Tuning a minibinder against a VapC family toxin

The target is a VapC family toxin from a type II toxin-antitoxin system of an Omnitrophica bacterium.

Target sequence: MISKTRPNTSTTKDAATVLVDTDVLIWCMRGNDKARRALNRLKTYAVSSVTVMELIQGARSRRELKAIKAFLAQPQIVHHVMDVPVTVKALSFLESFALSHGMMMADALVAATARCADLCVFTGNAGDYRFIPGLKIRRFTL

Starting minibinder, 91 residues: MTFKELLKQEIEELIEESNNKLEAIVFKSLLSSLEDSENDDQALASVEAQGVFGANGLFEKHGMSEKDADKIIDKIEAAAEKAQRILKRQQ

Co-folded model of the target and the binder:
Amino acid sequence: MISKTRPNTSTTKDAATVLVDTDVLIWCMRGNDKARRALNRLKTYAVSSVTVMELIQGARSRRELKAIKAFLAQPQIVHHVMDVPVTVKALSFLESFALSHGMMMADALVAATARCADLCVFTGNAGDYRFIPGLKIRRFTL
Amino acid sequence: MTFKELLKQEIEELIEESNNKLEAIVFKSLLSSLEDSENDDQALASVEAQGVFGANGLFEKHGMSEKDADKIIDKIEAAAEKAQRILKRQQ
Repeated sequence: MISKTRPNTSTTKDAATVLVDTDVLIWCMRGNDKARRALNRLKTYAVSSVTVMELIQGARSRRELKAIKAFLAQPQIVHHVMDVPVTVKALSFLESFALSHGMMMADALVAATARCADLCVFTGNAGDYRFIPGLKIRRFTL
Repeated sequence: MTFKELLKQEIEELIEESNNKLEAIVFKSLLSSLEDSENDDQALASVEAQGVFGANGLFEKHGMSEKDADKIIDKIEAAAEKAQRILKRQQ
């Protein structure tokens, strides 16, 4: 009898379909109602380690850093690391699009994370990503 | 009562007691976020993130000192601590 006992982990958490870009999270943490409600409607969403690093780098005080860590610790947020497949894909994106479209390293890593995990990028800056063939993008507008 | 509900009451008291327009803006924004939160975890996250970022944003926009922003944050943290203490007594 294999399947009657369920683990305490939620399958909904494992089923995140959206990778939330840094700008949307910043708007949410700063109290933007539209951003906050949009994230609440997702129920579960992913963030890249690049986004975590950008948020930490942007912290202006120990209090801000503590607040960022507490926000990111919420159980509905799934963290995606920059592993070897993500790094290789990001390099490929930069080779293809850095000269032609000015693709920046952080955007390449976000896009690569989304591609490797088959996620849709949720961003206020869709122009940073729309030139990438086959990348799923959901635009957030203020 | 839940933590969210207790914290909402404490923030409402801070709004009533406030004599500072910038301070009240932060507290009212927090109250709006608490109304929209689905559970205690979201409520706590709102207090910790929005309280800190809201207060610090005001010192940048309106010339409030970092020390004055810290006082606003201290009041928010004290409200959360009081709500947690009351919640523990209910258990």

The site spans two mostly helical stretches of the target, from Met29 to Lys43 and from Gly58 to Gln76. All structures and outcomes here are computed predictions, untested by experiment. Each candidate is made from the best design so far, called the reference, and compared with it. The first reference is the starting design, which cannot be placed reliably on the target.

Does E48L enhance binding to the target? Prediction: Yes, it enhances binding. The binder now settles into a defined position, with Leu48 on its helix 3 just grazing target Ala67. So light a contact explains little, and the benefit may come from removing a charge beside a nonpolar surface. E48L is carried forward.

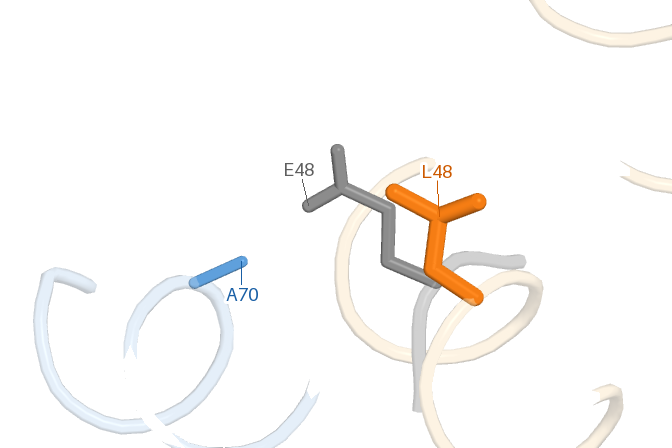
E48L near target Ala70, with the old side chain gray, the new one orange and the target blue. Dashes in these pictures mark polar contacts in a single prediction; only those that persist from model to model count as bonds in the text.

How would Q50M change the interaction? Prediction: It would weaken it. Gln50 on binder helix 3 rests against target Gly31, whereas with methionine the binder's placement becomes uncertain. A polar amide may suit this spot better, and Gln50 stays.

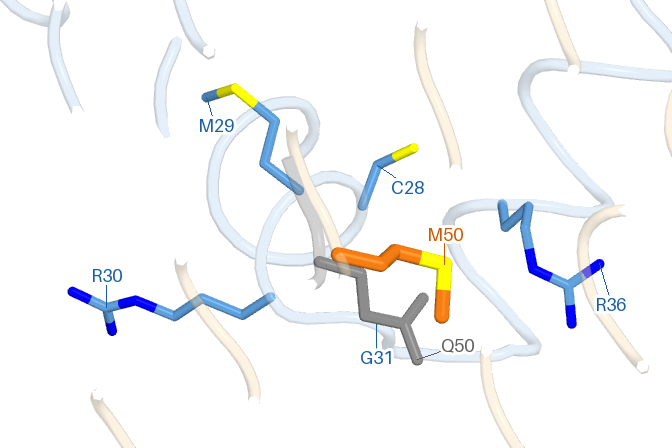
Q50M with target Met29, Arg30, Gly31 and Arg36.

Is S32W likely to hurt the interaction? Prediction: Yes, it likely hurts it. Ser32 on binder helix 2 only brushes target Asp33 and Arg36, and the tryptophan candidate has no dependable docking position. The ring is probably too bulky for this polar edge, so serine remains.

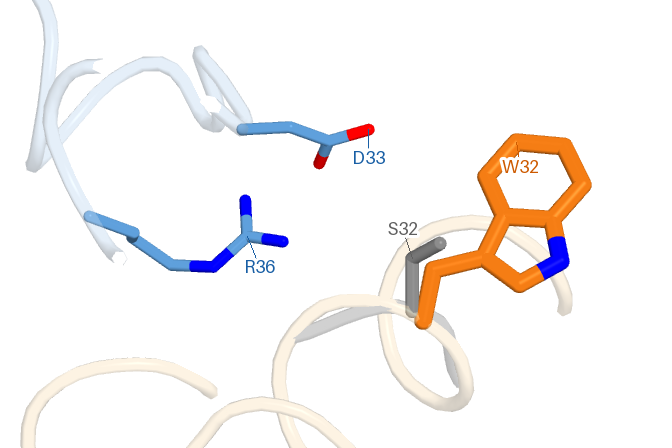
S32W beside target Asp33 and Arg36.

True or false: with D70N, the binder no longer binds as well as the reference. Prediction: False; it binds about as well. Asp70 on binder helix 4 forms a salt bridge and a backbone hydrogen bond with target Arg63. Asparagine keeps the backbone bond and trades the bridge for a hydrogen bond, apparently an even exchange. The reference is unchanged.

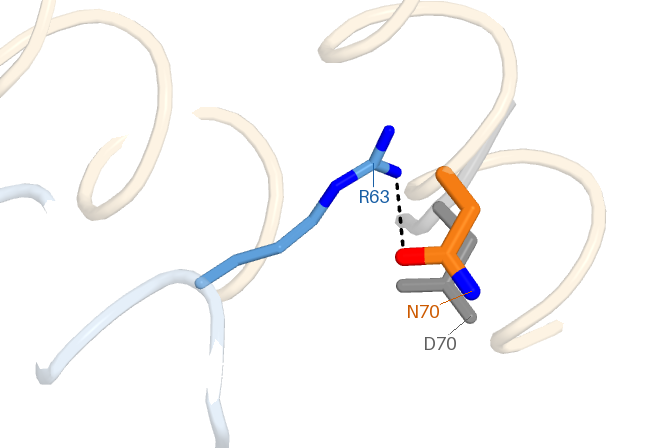
D70N next to target Arg63.

Does N56R strengthen the binder's hold on the target? Prediction: Yes, it strengthens binding. Asn56 on binder helix 3 hydrogen-bonds to target Glu64. Arginine makes a salt bridge with that glutamate and lies against both it and target Arg60. These gains seem to outweigh the nearby positive charges of target Arg30 and Arg60, and N56R joins the reference.

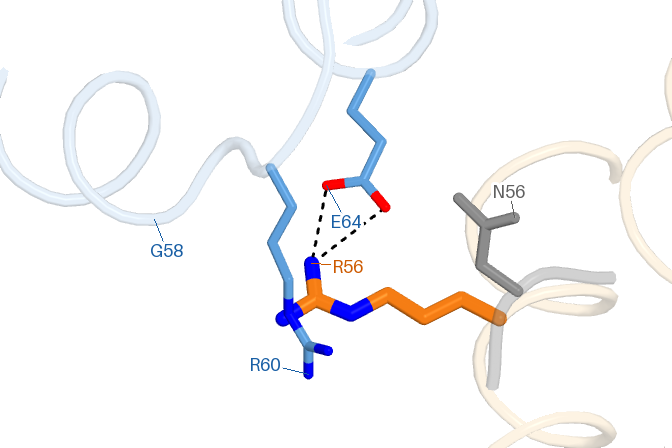
N56R among target Gly58, Arg60 and Glu64.

Does the D36E candidate bind better? Prediction: No, binding is essentially unaltered. Asp36 on binder helix 2 forms salt bridges with target Arg36 and Arg37, leans on the former, and makes a backbone hydrogen bond with target Asn40. Glutamate retains only the bridges, and binder Ser32 loses a hydrogen bond to target Arg36. The charge appears to matter most. Aspartate stays.

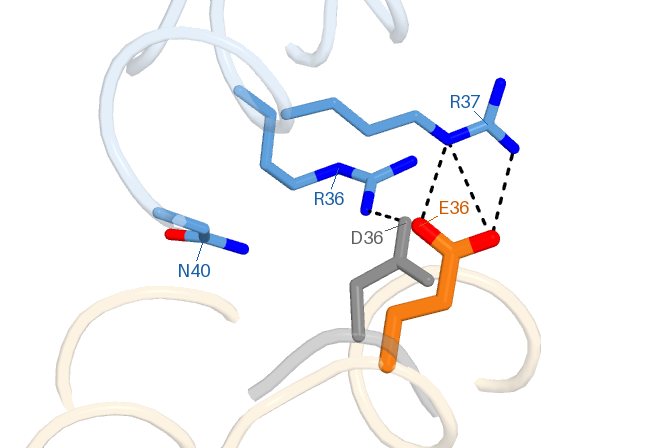
D36E facing target Arg36, Arg37 and Asn40.

How would S33T and E38K together change the interaction? Prediction: They likely wouldn't change it. On binder helix 2, Thr33 keeps serine's contact with target Arg36 and adds a hydrogen bond. In the following loop, Lys38 gives up glutamate's salt bridge with target Lys43, but touches target Asn40 and hydrogen-bonds to the backbone there and at Leu42. Gains and losses may cancel, and neither replacement is kept.

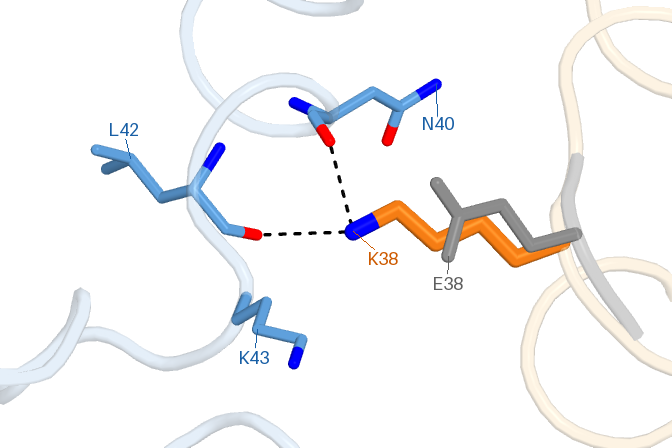
E38K with target Asn40, Leu42 and Lys43.

Would D36R harm the interaction? Prediction: Yes, severely. Binder Asp36 pairs with target Arg36 and Arg37, but with arginine in its place no reliable complex emerges. Repulsion is the likely cause, which fits the tolerance for glutamate here. The replacement is dropped.

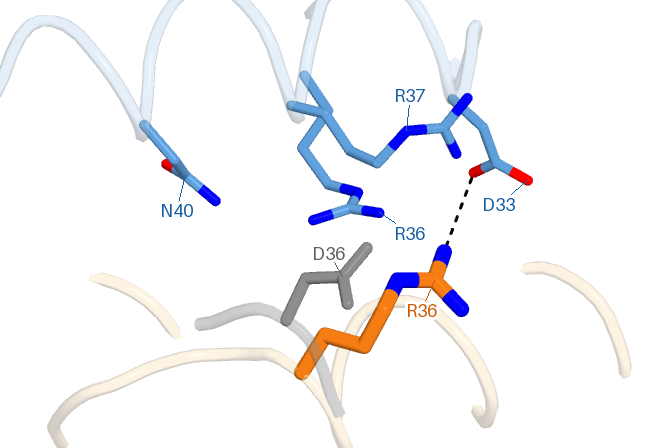
D36R near target Asp33, Arg36, Arg37 and Asn40.

True or false: A49L leaves the binder holding on less well than the reference. Prediction: True, it binds less well. Ala49 on binder helix 3 nestles against target Met29 and Phe71. Leucine also reaches target Ala67 and Ile68, but binder Val52 loses touch with target Ala67, and binder Phe53 with target Arg30. The larger side chain may wedge its neighbours away, so alanine remains.

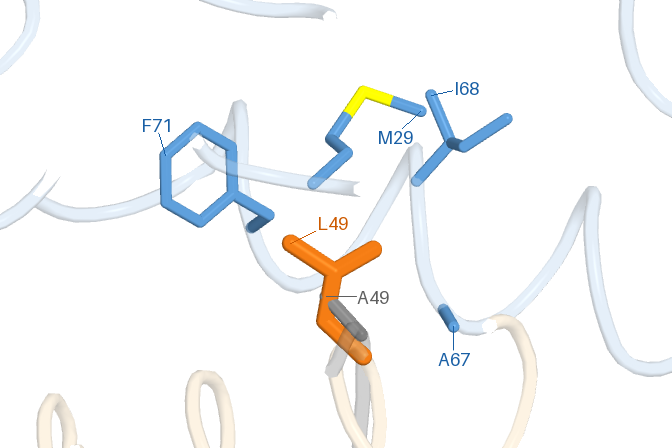
A49L amid target Met29, Ala67, Ile68 and Phe71.

Does A49N tighten the binder's grip? Prediction: No, binding gets much weaker. Asparagine keeps alanine's contacts with target Met29 and Phe71, touches target Ala67 and hydrogen-bonds to its backbone, while binder Ala45 meets target Ala70. These added contacts do not explain the drop. Burying a larger, polar group in a nonpolar patch is a plausible cost, and Ala49 stays.

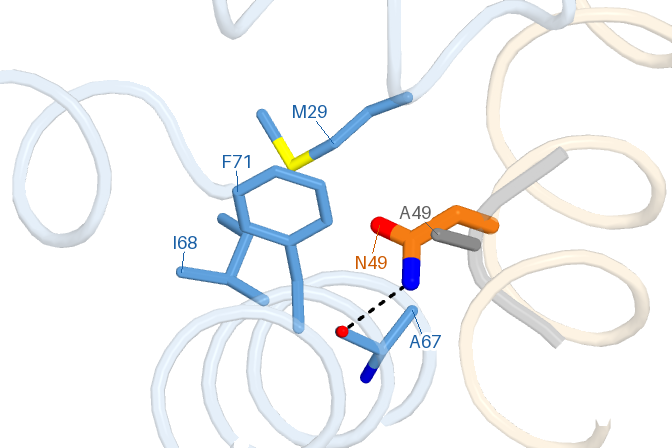
A49N with target Met29, Ala67, Ile68 and Phe71.

Does G57D improve binding? Prediction: Yes, it improves it. Gly57 on binder helix 3 has no lasting contact with the target, whereas aspartate forms a salt bridge with target Arg30. This pairing seems to outweigh the side effects: binder Lys61 comes near that same positive arginine, and binder Asp70 loses its bridge to target Arg63. G57D is carried forward.

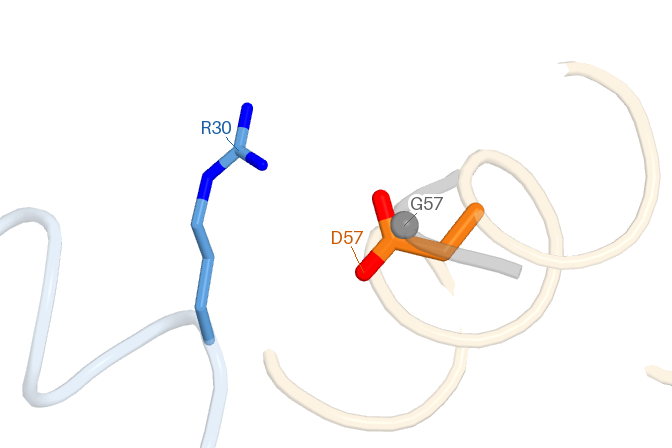
G57D beside target Arg30.

How would D36E affect the interaction in this updated reference? Prediction: It likely wouldn't change it. Glutamate again preserves the salt bridges with target Arg36 and Arg37. It rests on Arg37 instead of Arg36 and lacks aspartate's backbone hydrogen bond with target Asn40. Either acid seems to serve, and the binder keeps Asp36.

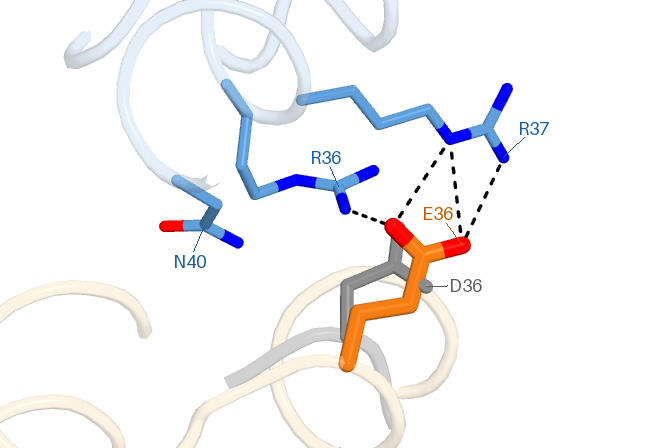
D36E with target Arg36, Arg37 and Asn40.

Is R56A likely to damage the interaction? Prediction: Yes, and by a wide margin. Binder Arg56 lies along target Arg60 and Glu64 and forms a salt bridge with the latter, while alanine scarcely reaches either. Binder Asp57 gains a bridge to target Arg60 and binder Glu60 moves against it, but these apparently cannot replace the long side chain and its charge pairing. Arg56 is retained.

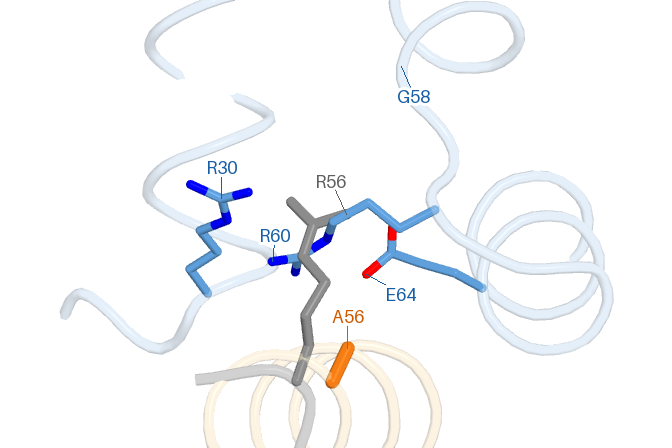
R56A among target Arg30, Gly58, Arg60 and Glu64.

True or false: with S33Q and Q42H, binding falls below that of the reference. Prediction: True, it falls far below. In the reference, binder Ser33 sits against target Arg36, and Gln42 on binder helix 3 hydrogen-bonds to target Asn40. With both replaced, the binder cannot be positioned with confidence. Crowding or a lost hydrogen bond could be responsible, but the two effects cannot be separated. Neither replacement is kept.

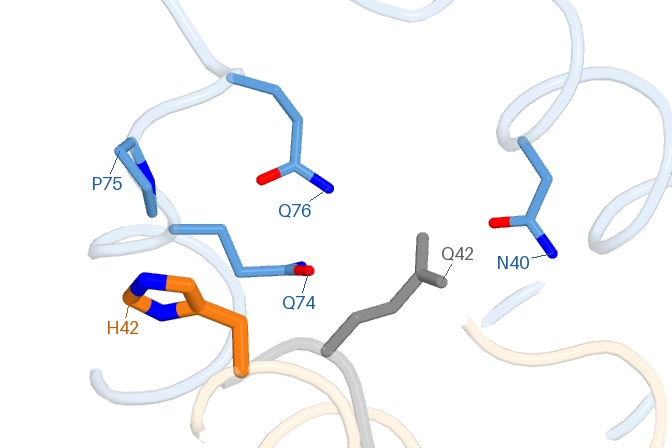
Q42H near target Asn40, Gln74, Pro75 and Gln76.

Does I73R make the binder hold on more firmly? Prediction: No, binding gets far weaker. Ile73 on binder helix 4 offers target Arg63 an uncharged surface to lie on. Arginine keeps the contact but brings like charges together, which probably costs more than a new hydrogen bond from binder Ser33 to target Arg36 returns. Isoleucine stays.

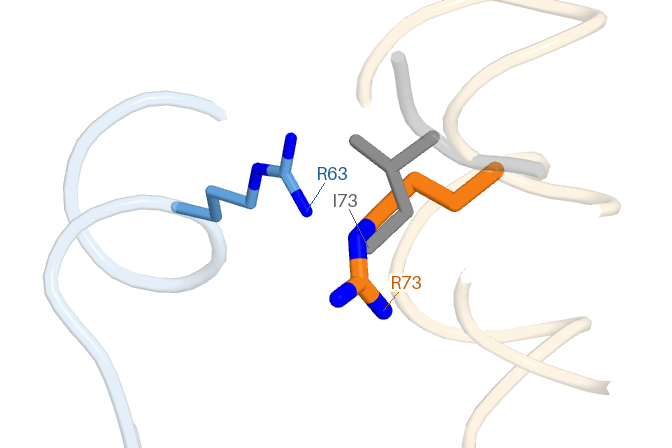
I73R next to target Arg63.

Does the candidate with D41Q and F59H enhance binding? Prediction: Yes, it enhances binding. Neither Asp41 nor Phe59, both on binder helix 3, touches the target consistently. Gln41 hydrogen-bonds to the backbone of target Ala73, while His59 still has no regular partner. Binder Ser33 also gains a hydrogen bond to target Arg36, and binder Asp36 settles against target Arg37. Glutamine can donate a hydrogen bond where aspartate cannot, but neither replacement is tried alone, so the credit goes to the pair. Both are kept.

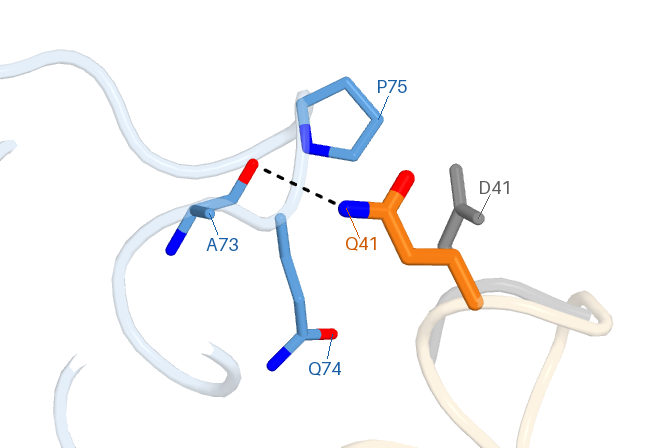
D41Q with target Ala73, Gln74 and Pro75.

How would A45R with F53L change the interaction? Prediction: It would weaken it greatly. On binder helix 3, Ala45 touches target Gln74, and Phe53 fits among target Met29, Arg30, Glu64 and Ile68. The candidate has no trustworthy bound arrangement. Arginine may be too large for its spot, leucine may fill less of the ring's space, or both. The reference stands.

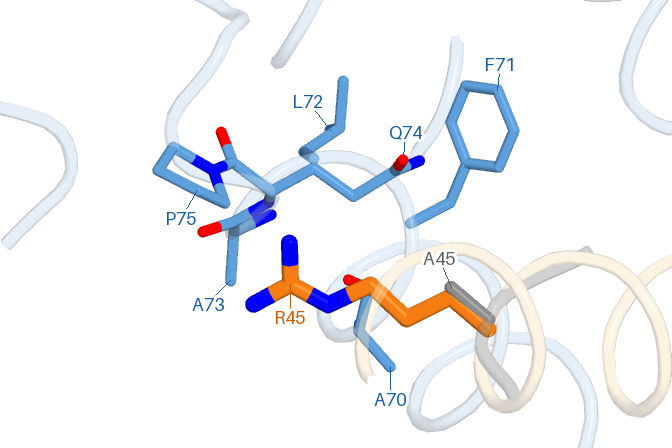
A45R, overlaid on the earlier design's pose, near target Ala70, Phe71, Ala73 and Gln74.

The best design overall carries D41Q, E48L, N56R, G57D and F59H. It is predicted to bind far better than the starting design, with a confidently modelled interface.

Final sequence: MTFKELLKQEIEELIEESNNKLEAIVFKSLLSSLEDSENDQQALASVLAQGVFGARDLHEKHGMSEKDADKIIDKIEAAAEKAQRILKRQQ

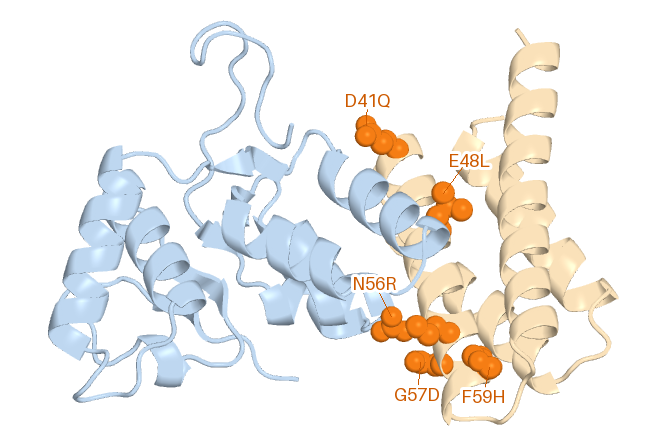
The final complex, with the target pale blue, the binder pale orange and the side chains that differ from the start as orange spheres.

The predictions favor a binder whose helix 3 fits closely against the target's nonpolar patch around Met29 and Ile68. That means a small alanine at binder position 49 and glutamine at 50, which hydrogen-bonds backbone to backbone with target Met29. Binder Ala45 and the aromatic Phe53 are worth keeping, though they are only tested together. Arginine at 56 supplies the reach and charge to pair with target Glu64. Leucine at 48 and aspartate at 57 are favored when introduced, although neither holds a steady contact in the final model.

Around this core, the favored binder meets the target's positive charges with acids: aspartate or glutamate at 36 for target Arg36 and Arg37, Glu38 for Lys43 (a pairing that seems replaceable), Glu60 for Arg60, and Asp74 and Glu77 for Arg63, which also rests on the binder's uncharged Ile73. Binder Ser33, Gln41 and Gln42 add hydrogen bonds. The predictions argue against arginine at binder positions 36 and 73, a bulky ring at 32, methionine at 50, larger or polar side chains at 49, and trimming Arg56 to alanine.